# Design review: a minibinder against a DUF1844 domain-containing protein

The surface covered by the binder was a largely helical face of a DUF1844 domain-containing protein from an Omnitrophica bacterium. Methionine, leucine and tyrosine side chains formed a nonpolar patch, bordered by serines, glutamates and loops.

Target sequence: MMDQENQKKVDENWKNQVNKEKKESVDSNDVYHQPTFSIFLSSLGMQAMIAMGKLENPLTKKSETNFEQARFLIDTLGVIEQKTRNNLNPEEKTLLEEYLYNLRMMYIELKKSTND

Starting binder, 85 residues: DEMDEEIEKLKEEAREVIEEFRKEAGGGEGPVTRLMVLLLKPLRELLRKLEKSDDEEEKKQIMAEIKIYIEVFRNYIEKIKEENQ

The two are predicted to dock like this:
Amino acid sequence: MMDQENQKKVDENWKNQVNKEKKESVDSNDVYHQPTFSIFLSSLGMQAMIAMGKLENPLTKKSETNFEQARFLIDTLGVIEQKTRNNLNPEEKTLLEEYLYNLRMMYIELKKSTND
Amino acid sequence: DEMDEEIEKLKEEAREVIEEFRKEAGGGEGPVTRLMVLLLKPLRELLRKLEKSDDEEEKKQIMAEIKIYIEVFRNYIEKIKEENQ
């Protein structure tokens, strides 16, 4: 059984820490913009495309293939889909389904060409 | 003032790269092109956030993110142009 009292304490401490950072940011003019679901998904999608050699790695400026990393990232999105079922609005649900469908298709096509 | 000029230049740059992407990738149905289409949503969200922001440091962070997307689209556009030759 999950320890909900300890989780509440962590959530409160996190909220307090974020509020402290906002106060310090106002004084220092250092403000942070909040992530969105689409920005989060695009980060994982870009990483998966980089791992499949379809986008250039922005740090190395190289295109490399790492099928294990690509599979892991796609499976991570799959876990996210399972854990967010019935908790996404229709637009968010469609967006996640589109990422999964297209990343899985890209992986399958790439594995076919590599096996040939 | 100077920040406002940089923002407008970046917004125009984003519009240009989106237009070029649609022209060069138009009709494409492969999964890579479809995934690039999905990246348009976060790019548009960042552009809206930039327009509504009242804080200079927040604007700089958003601008840096937008530049990453522009570079990703430009690299993809260059790649498909080479493939079409």
């Amino acid at each position: 059984m999950m320890d909900q009292e300890n989780q509440k304490k962590v959530d409160e401490n996190w909220k307090n820490q974020v509020n402290k950072e906002k106060k310090e940011s106002v004084d220092s003019n250092d403000v942070y913009h909040q992530p969105t679901f689409s920005i989060f998904l695009s980060s994982l999608g870009m990483q998966a495309m980089i791992a499949m050699g379809k986008l250039e790695n922005p740090l190395t400026k190289k295109s490399e293939t790492n099928f294990e990393q690509a599979r892991f990232l796609i499976d991570t999105l799959g876990v996210i889909e399972q854990k967010t079922r019935n908790n996404l609005n229709p637009e968010e649900k469609t967006l996640l389904e589109e990422y999964l469908y297209n990343l899985r298709m890209m992986y399958i096509e790439l594995k076919k060409s590599t096996n040939d | 003032d100077e920040m406002d000029e940089e923002i407008e230049k970046l917004k125009e740059e984003a519009r240009e790269v989106i237009e070029e992407f649609r022209k060069e990738a138009g009709g494409g149905e492969g999964p890579v092109t479809r995934l690039m289409v999905l990246l348009l949503k976060p790019l548009r969200e960042l552009l809206r956030k930039l327009e509504k922001s009242d804080d200079e440091e927040e604007k700089k962070q958003i601008m840096a993110e937008i530049k990453i997307y522009i570079e990703v689209f430009r690299n993809y556009i260059e790649k498909i142009k080479e493939e079409n030759q």

The binder's second helix lay across target M46, M49, Y99 and M106, while its third helix reached the loops bearing target H33 and L55. All structures and binding effects described here were computed, and none was measured. Each design was compared with the working design, the best so far, and its changes were carried forward only if predicted binding improved.

## Design 1: K49M

The prediction for K49M was affinity-enhancing. In the second helix, lysine had donated a hydrogen bond to the backbone of target Q34, whereas methionine rested against target I39. A flexible nonpolar side chain may have gained more from covering that isoleucine than lysine did from its bond. This became the working design.

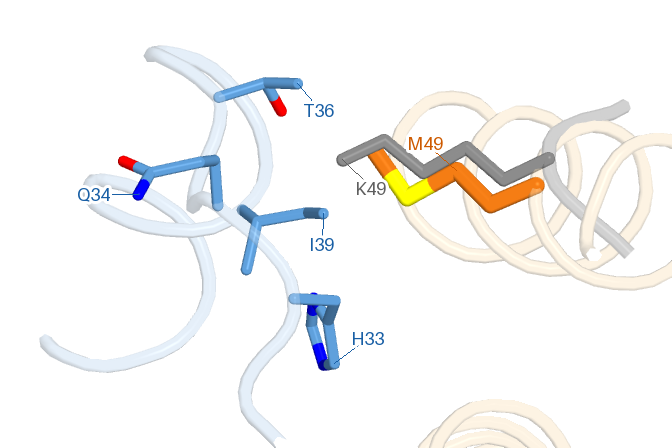
K49M near target H33, Q34, T36 and I39, with the old side chain in gray, the new one in orange and target residues in blue. Dashes in these pictures mark polar contacts in a single prediction; the description keeps to bonds found in a majority of the models.

## Design 2: L46I

Basically, L46I pushed predicted binding nowhere. Both isomers touched target I39 from the second helix, suggesting that either branching pattern could serve. Elsewhere, binder N75 met target E56 and binder K41 left target L95. Leucine was kept.

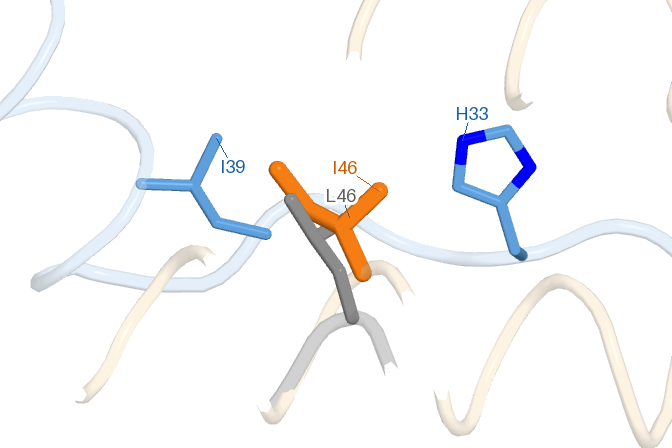
L46I beside target H33 and I39.

## Design 3: V32I and E58F

V32I with E58F was binding-neutral in the prediction. At binder position 32, in the second helix, isoleucine kept valine's contact with target M106 but lost target K54. In the third helix, glutamate had lain against target V31 and H33, while phenylalanine found no lasting partner. Binder I62 also left target H33, but a new hydrogen bond from binder N75 to target E56 may have offset such losses. Neither change was retained.

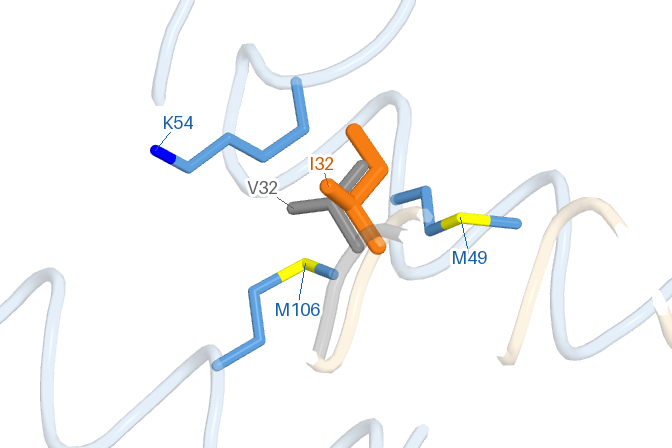
V32I with target M49, K54 and M106.

## Design 4: L38D

As a variant of the working design, L38D was predicted to be a far weaker binder. The second-helix leucine had leaned on target E98 and Y99. Aspartate touched target L95 and Y99, but brought its negative charge close to target E98. Repulsion, along with the cost of shielding a short charged side chain from water, was the likely cause. The change was dropped.

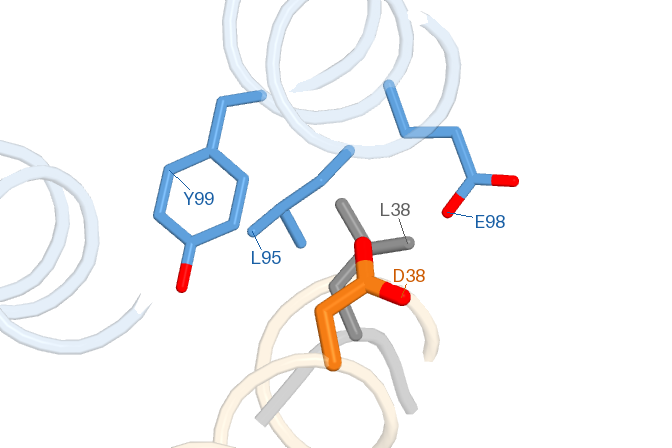
L38D among target L95, E98 and Y99.

## Design 5: L39I and D55S

With L39I and D55S made, recognition of the target was expected to improve. Isoleucine in the second helix met target S42 and M46, as leucine had, and binder loop position 55 only grazed target V31 before and after. Farther away, binder L38 gained target L95 and binder Y76 gained target L55, while binder E45 lost its hydrogen bond to target S38 and binder M49 left target I39. These mixed shifts did not clearly explain the gain or single out either change. Both entered the working design.

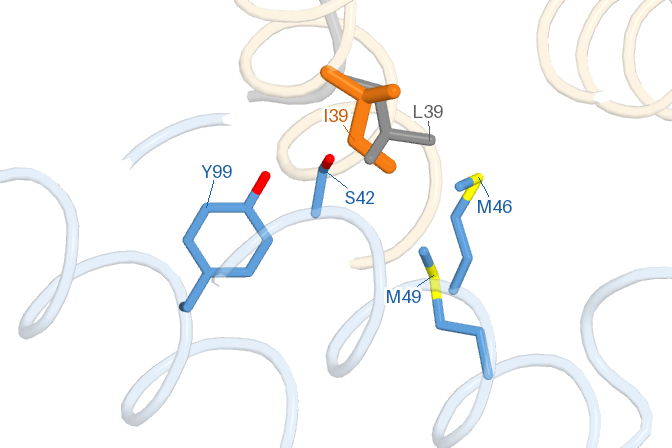
L39I facing target S42, M46, M49 and Y99.

## Design 6: R34L and I68M

In a word, the forecast for R34L with I68M was worse. Arginine in the second helix had formed a salt bridge with target E98, whereas leucine merely brushed target N102. In the third helix, methionine settled against target P58, which isoleucine had hardly reached. Losing a long, positive side chain near the glutamate may have outweighed that added contact, though the changes were not tested separately. Both were set aside.

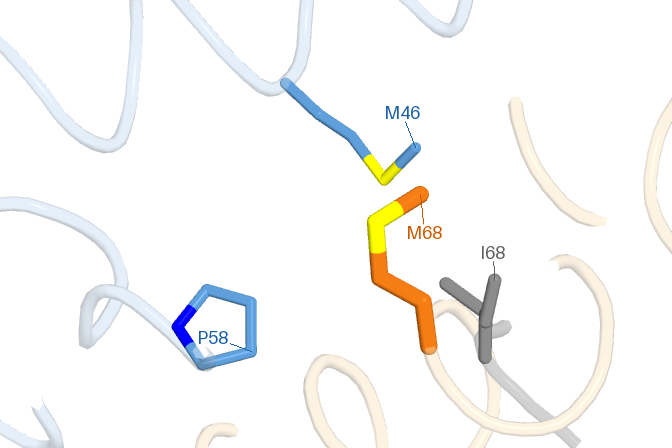
I68M near target M46 and P58.

## Design 7: L35N and N75P

L35N with N75P was computed to be affinity-reducing. Binder L35 had sat among target M49, Y99, N102, L103 and M106. Asparagine hydrogen-bonded to target N102, but lost target L103 and put a polar amide in mostly nonpolar surroundings. Proline at binder position 75 drew closer to target E56, yet it lacks the backbone hydrogen-bond donor that would support the third helix. Either change could have been responsible, and neither was kept.

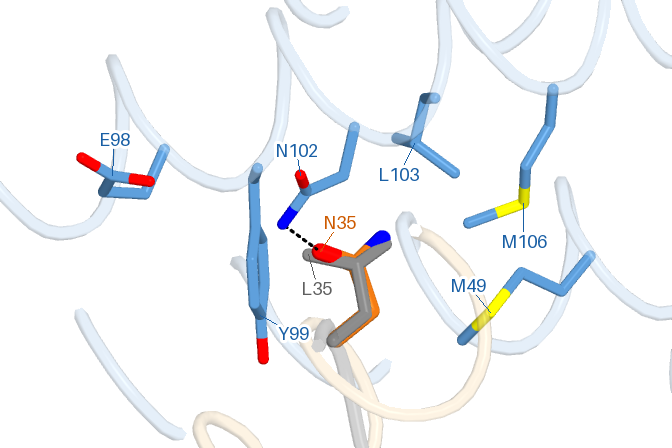
L35N surrounded by target M49, Y99, N102, L103 and M106.

## Design 8: R34S and I39G

Together, R34S and I39G pushed modelled binding downward. Serine gave up the salt bridge to target E98, and glycine replaced isoleucine's contacts at target S42 and M46 with only a faint approach to target S42 and Y99. Binder L38 and K41 also lost contacts. Both changes stripped material from the second helix, and glycine may have loosened it as well. The working design stood.

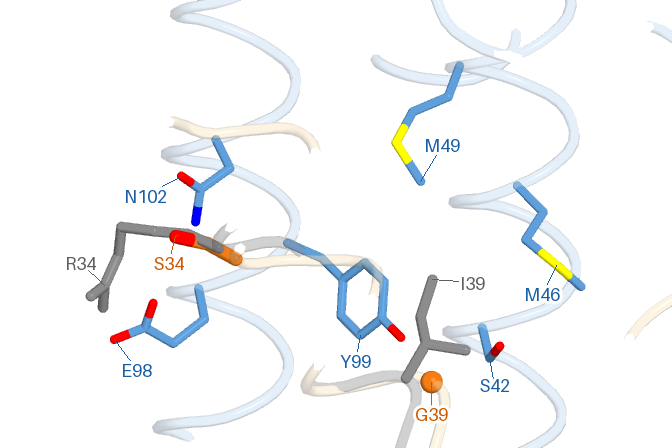
I39G and R34S with target S42, M46, E98, Y99 and N102.

## Design 9: P42A

P42A was predicted to be binding-neutral. Proline in the second helix had nestled against target S38, I39 and S42, of which alanine retained only the isoleucine. Alanine's preference for helices may have compensated, as may new contacts such as a hydrogen bond from binder E58 to target H33. Proline stayed.

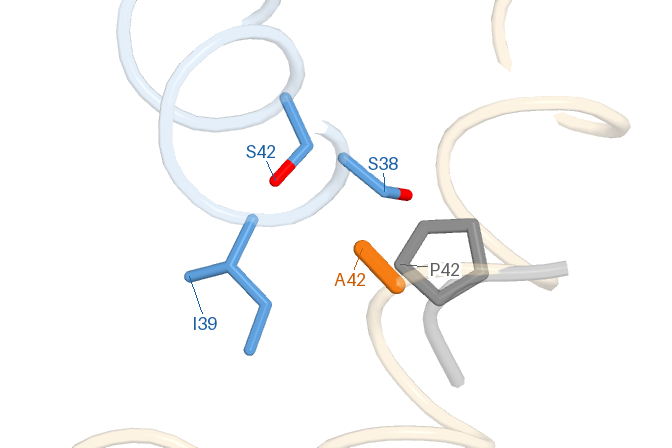
P42A opposite target S38, I39 and S42.

## Design 10: G30D

The G30D variant was modelled as about as effective a binder as the working design. Neither residue at this loop position engaged the target consistently, so the added charge probably had little to act on. Binder E45 regained its hydrogen bond to target S38 without evident benefit. The change was not adopted.

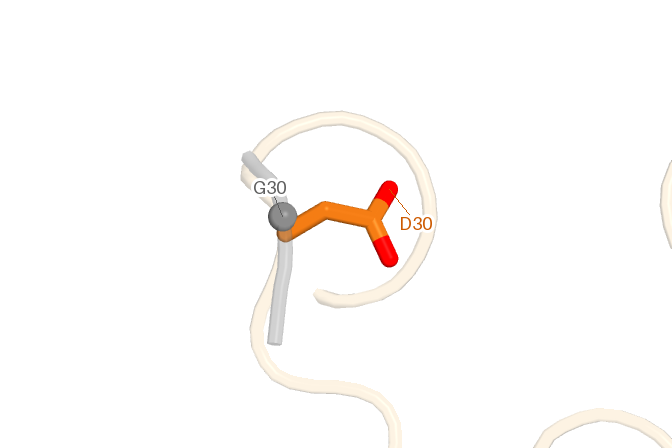
G30D, with no target residue near enough to be drawn.

## Design 11: L38K and N75D

With L38K and N75D in place, recognition was expected to continue essentially unaltered. Lysine kept leucine's contact with target L95, lost target Y99 and formed a salt bridge with target E98. Aspartate in the third helix paired with target K61 but sat near the like charge of target E56. Each change thus appeared to be a trade, and the contrast with L38D suggested that the sign of a charge mattered at binder position 38. Neither went forward.

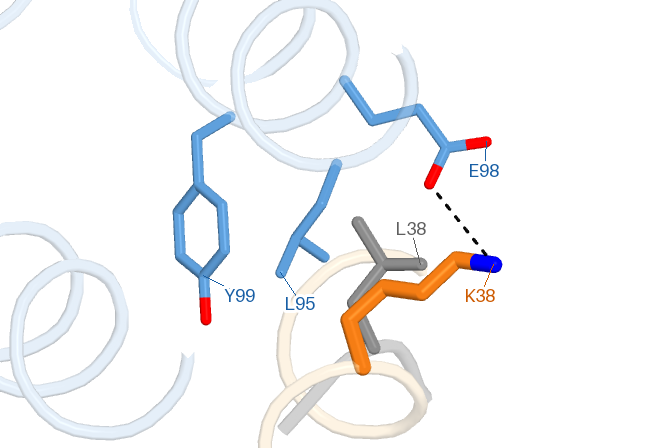
L38K alongside target L95, E98 and Y99.

## Design 12: V72Y and K79V

One word summed up the prediction for V72Y with K79V: worse. In the third helix, tyrosine kept valine's contacts with target M46, L55 and P58 and added target I50. Replacing binder K79 removed a hydrogen bond to the backbone of target K54. Binder I39 also left target S42, and binder Y76 left target L55. Crowding by the ring, the missing bond or both could have accounted for the result. The pair was discarded.

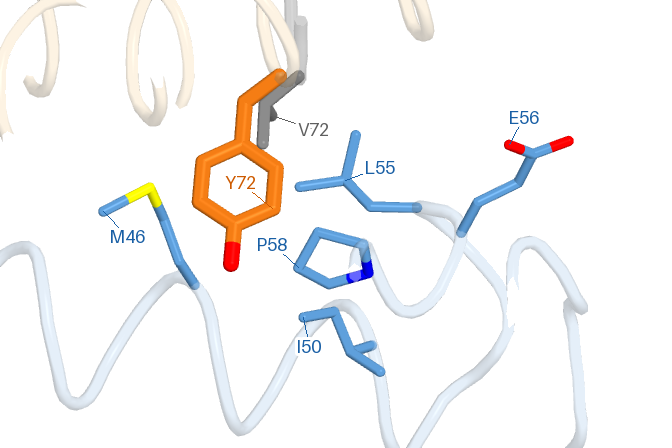
V72Y against target M46, I50, L55 and P58.

## Design 13: L35W

The computed verdict on L35W was strongly affinity-reducing. Tryptophan kept target M49, L103 and M106, but exchanged target Y99 and N102 for G45 and M46. Along the second helix, binder M36, L38 and I39 all lost contacts. The large ring probably did not fit the space that leucine had occupied and disturbed the seating of its neighbours. The working design was unchanged.

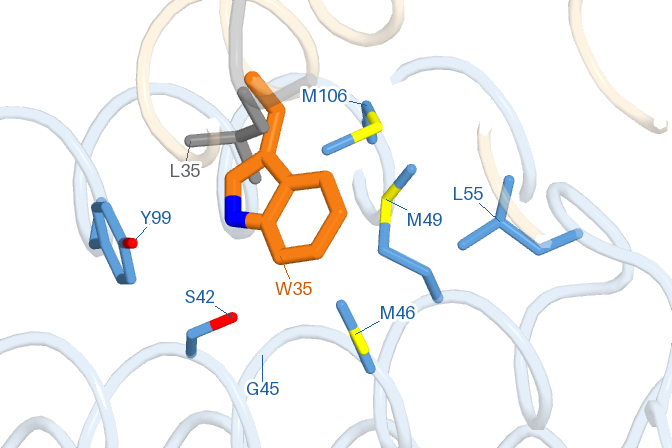
L35W amid target G45, M46, M49, Y99 and M106.

## Design 14: L35V and N75Q

In short, L35V with N75Q pushed predicted binding upward. Valine gave up target N102 but preserved contact with target M49, Y99, L103 and M106. In the third helix, glutamine lay against target E56 and hydrogen-bonded to its backbone, where the shorter asparagine had scarcely reached. Binder R34, E45 and M49 gained contacts, while binder M36, I39 and Y76 lost some. A compact nonpolar fit and a longer polar reach were both plausible contributors, but neither was isolated. Both changes joined the working design.

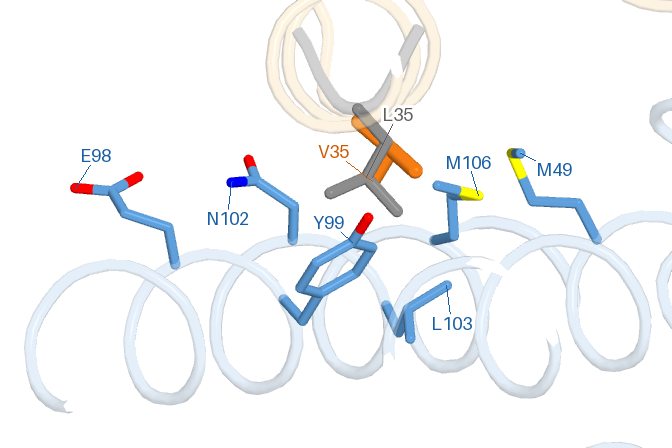
L35V among target M49, Y99, N102, L103 and M106.

## Design 15: R34K and Q61S

R34K with Q61S came out binding-neutral in the computation. Lysine stayed against target N102 but lost arginine's salt bridge to target E98. In the third helix, glutamine had only skimmed target Y32, whereas serine touched target V31 and hydrogen-bonded to target H33. Either those contacts compensated, or the salt bridge itself was dispensable. Neither change was taken up.

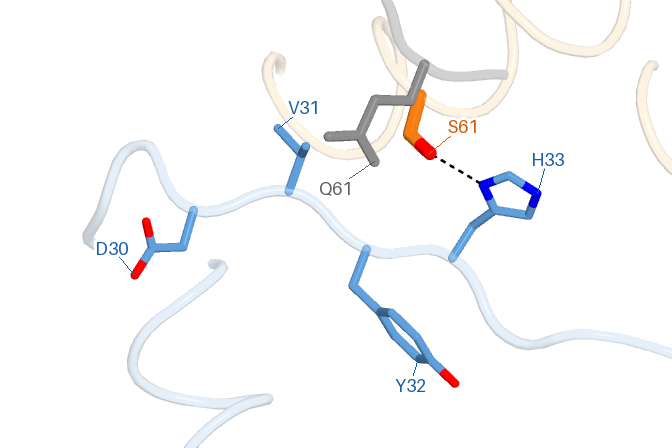
Q61S next to target D30, V31, Y32 and H33.

## Design 16: I39N and E71D

Relative to the working design, I39N with E71D gave a similarly effective predicted binder. By this stage binder I39 sat only loosely near target S42, M46, M49 and Y99, and asparagine supplied a hydrogen bond to that tyrosine. In the third helix, aspartate preserved glutamate's salt bridge to target K61 but no longer lay along that lysine or target P58. The gain and loss may have cancelled, and the working design was retained.

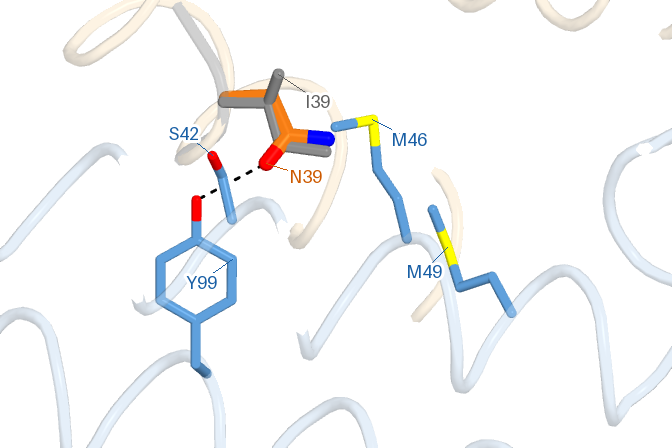
I39N with target S42, M46, M49 and Y99.

## The resulting binder: L35V, L39I, K49M, D55S and N75Q

Design 14 was the best overall. Its predicted binding was far better than that of the starting binder, and its interface was modelled with confidence.

Final sequence: DEMDEEIEKLKEEAREVIEEFRKEAGGGEGPVTRVMVLILKPLRELLRMLEKSDSEEEKKQIMAEIKIYIEVFRQYIEKIKEENQ

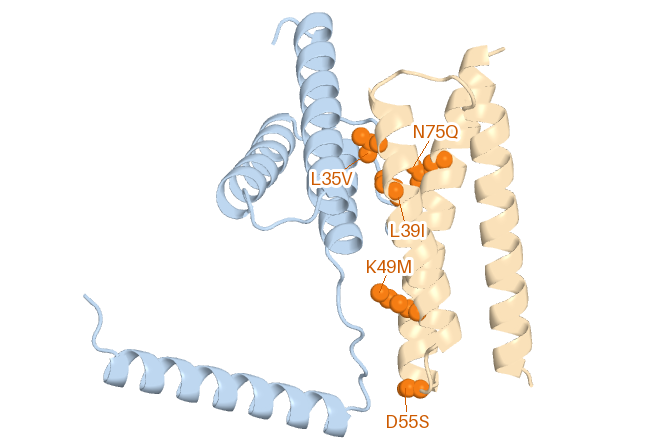
The whole final complex, with the target in pale blue, the binder in pale orange and the side chains changed from the start as orange spheres.

## What the predictions favored

The second helix carried the centre of the interface. At binder position 35, the predictions favored a modest aliphatic side chain, valine or leucine, against target M49, Y99, L103 and M106. Binder position 38 suited leucine and tolerated lysine in a paired change, while position 34 did best with arginine or lysine. Target I39 was well served by methionine at binder position 49 and leucine or isoleucine at 46. Binder position 39 accepted isoleucine or asparagine, and 42 accepted proline or alanine. Polar links ran from binder K41 to target E91 and from binder E45 to target T36 and S38.

The third helix held the target's loops. The favored arrangement placed nonpolar binder I68 and V72 at target P58, an acidic residue at binder position 71 beside target K61, and hydrogen bonds from binder E65 to target H33 and from binder Q75 to the backbone of target E56.

The predictions argued most clearly against tryptophan at binder position 35 and aspartate at 38. Paired changes gave less certain warnings against a polar residue at 35, leucine or serine at 34, glycine at 39, proline at 75, and tyrosine at 72 combined with loss of binder K79.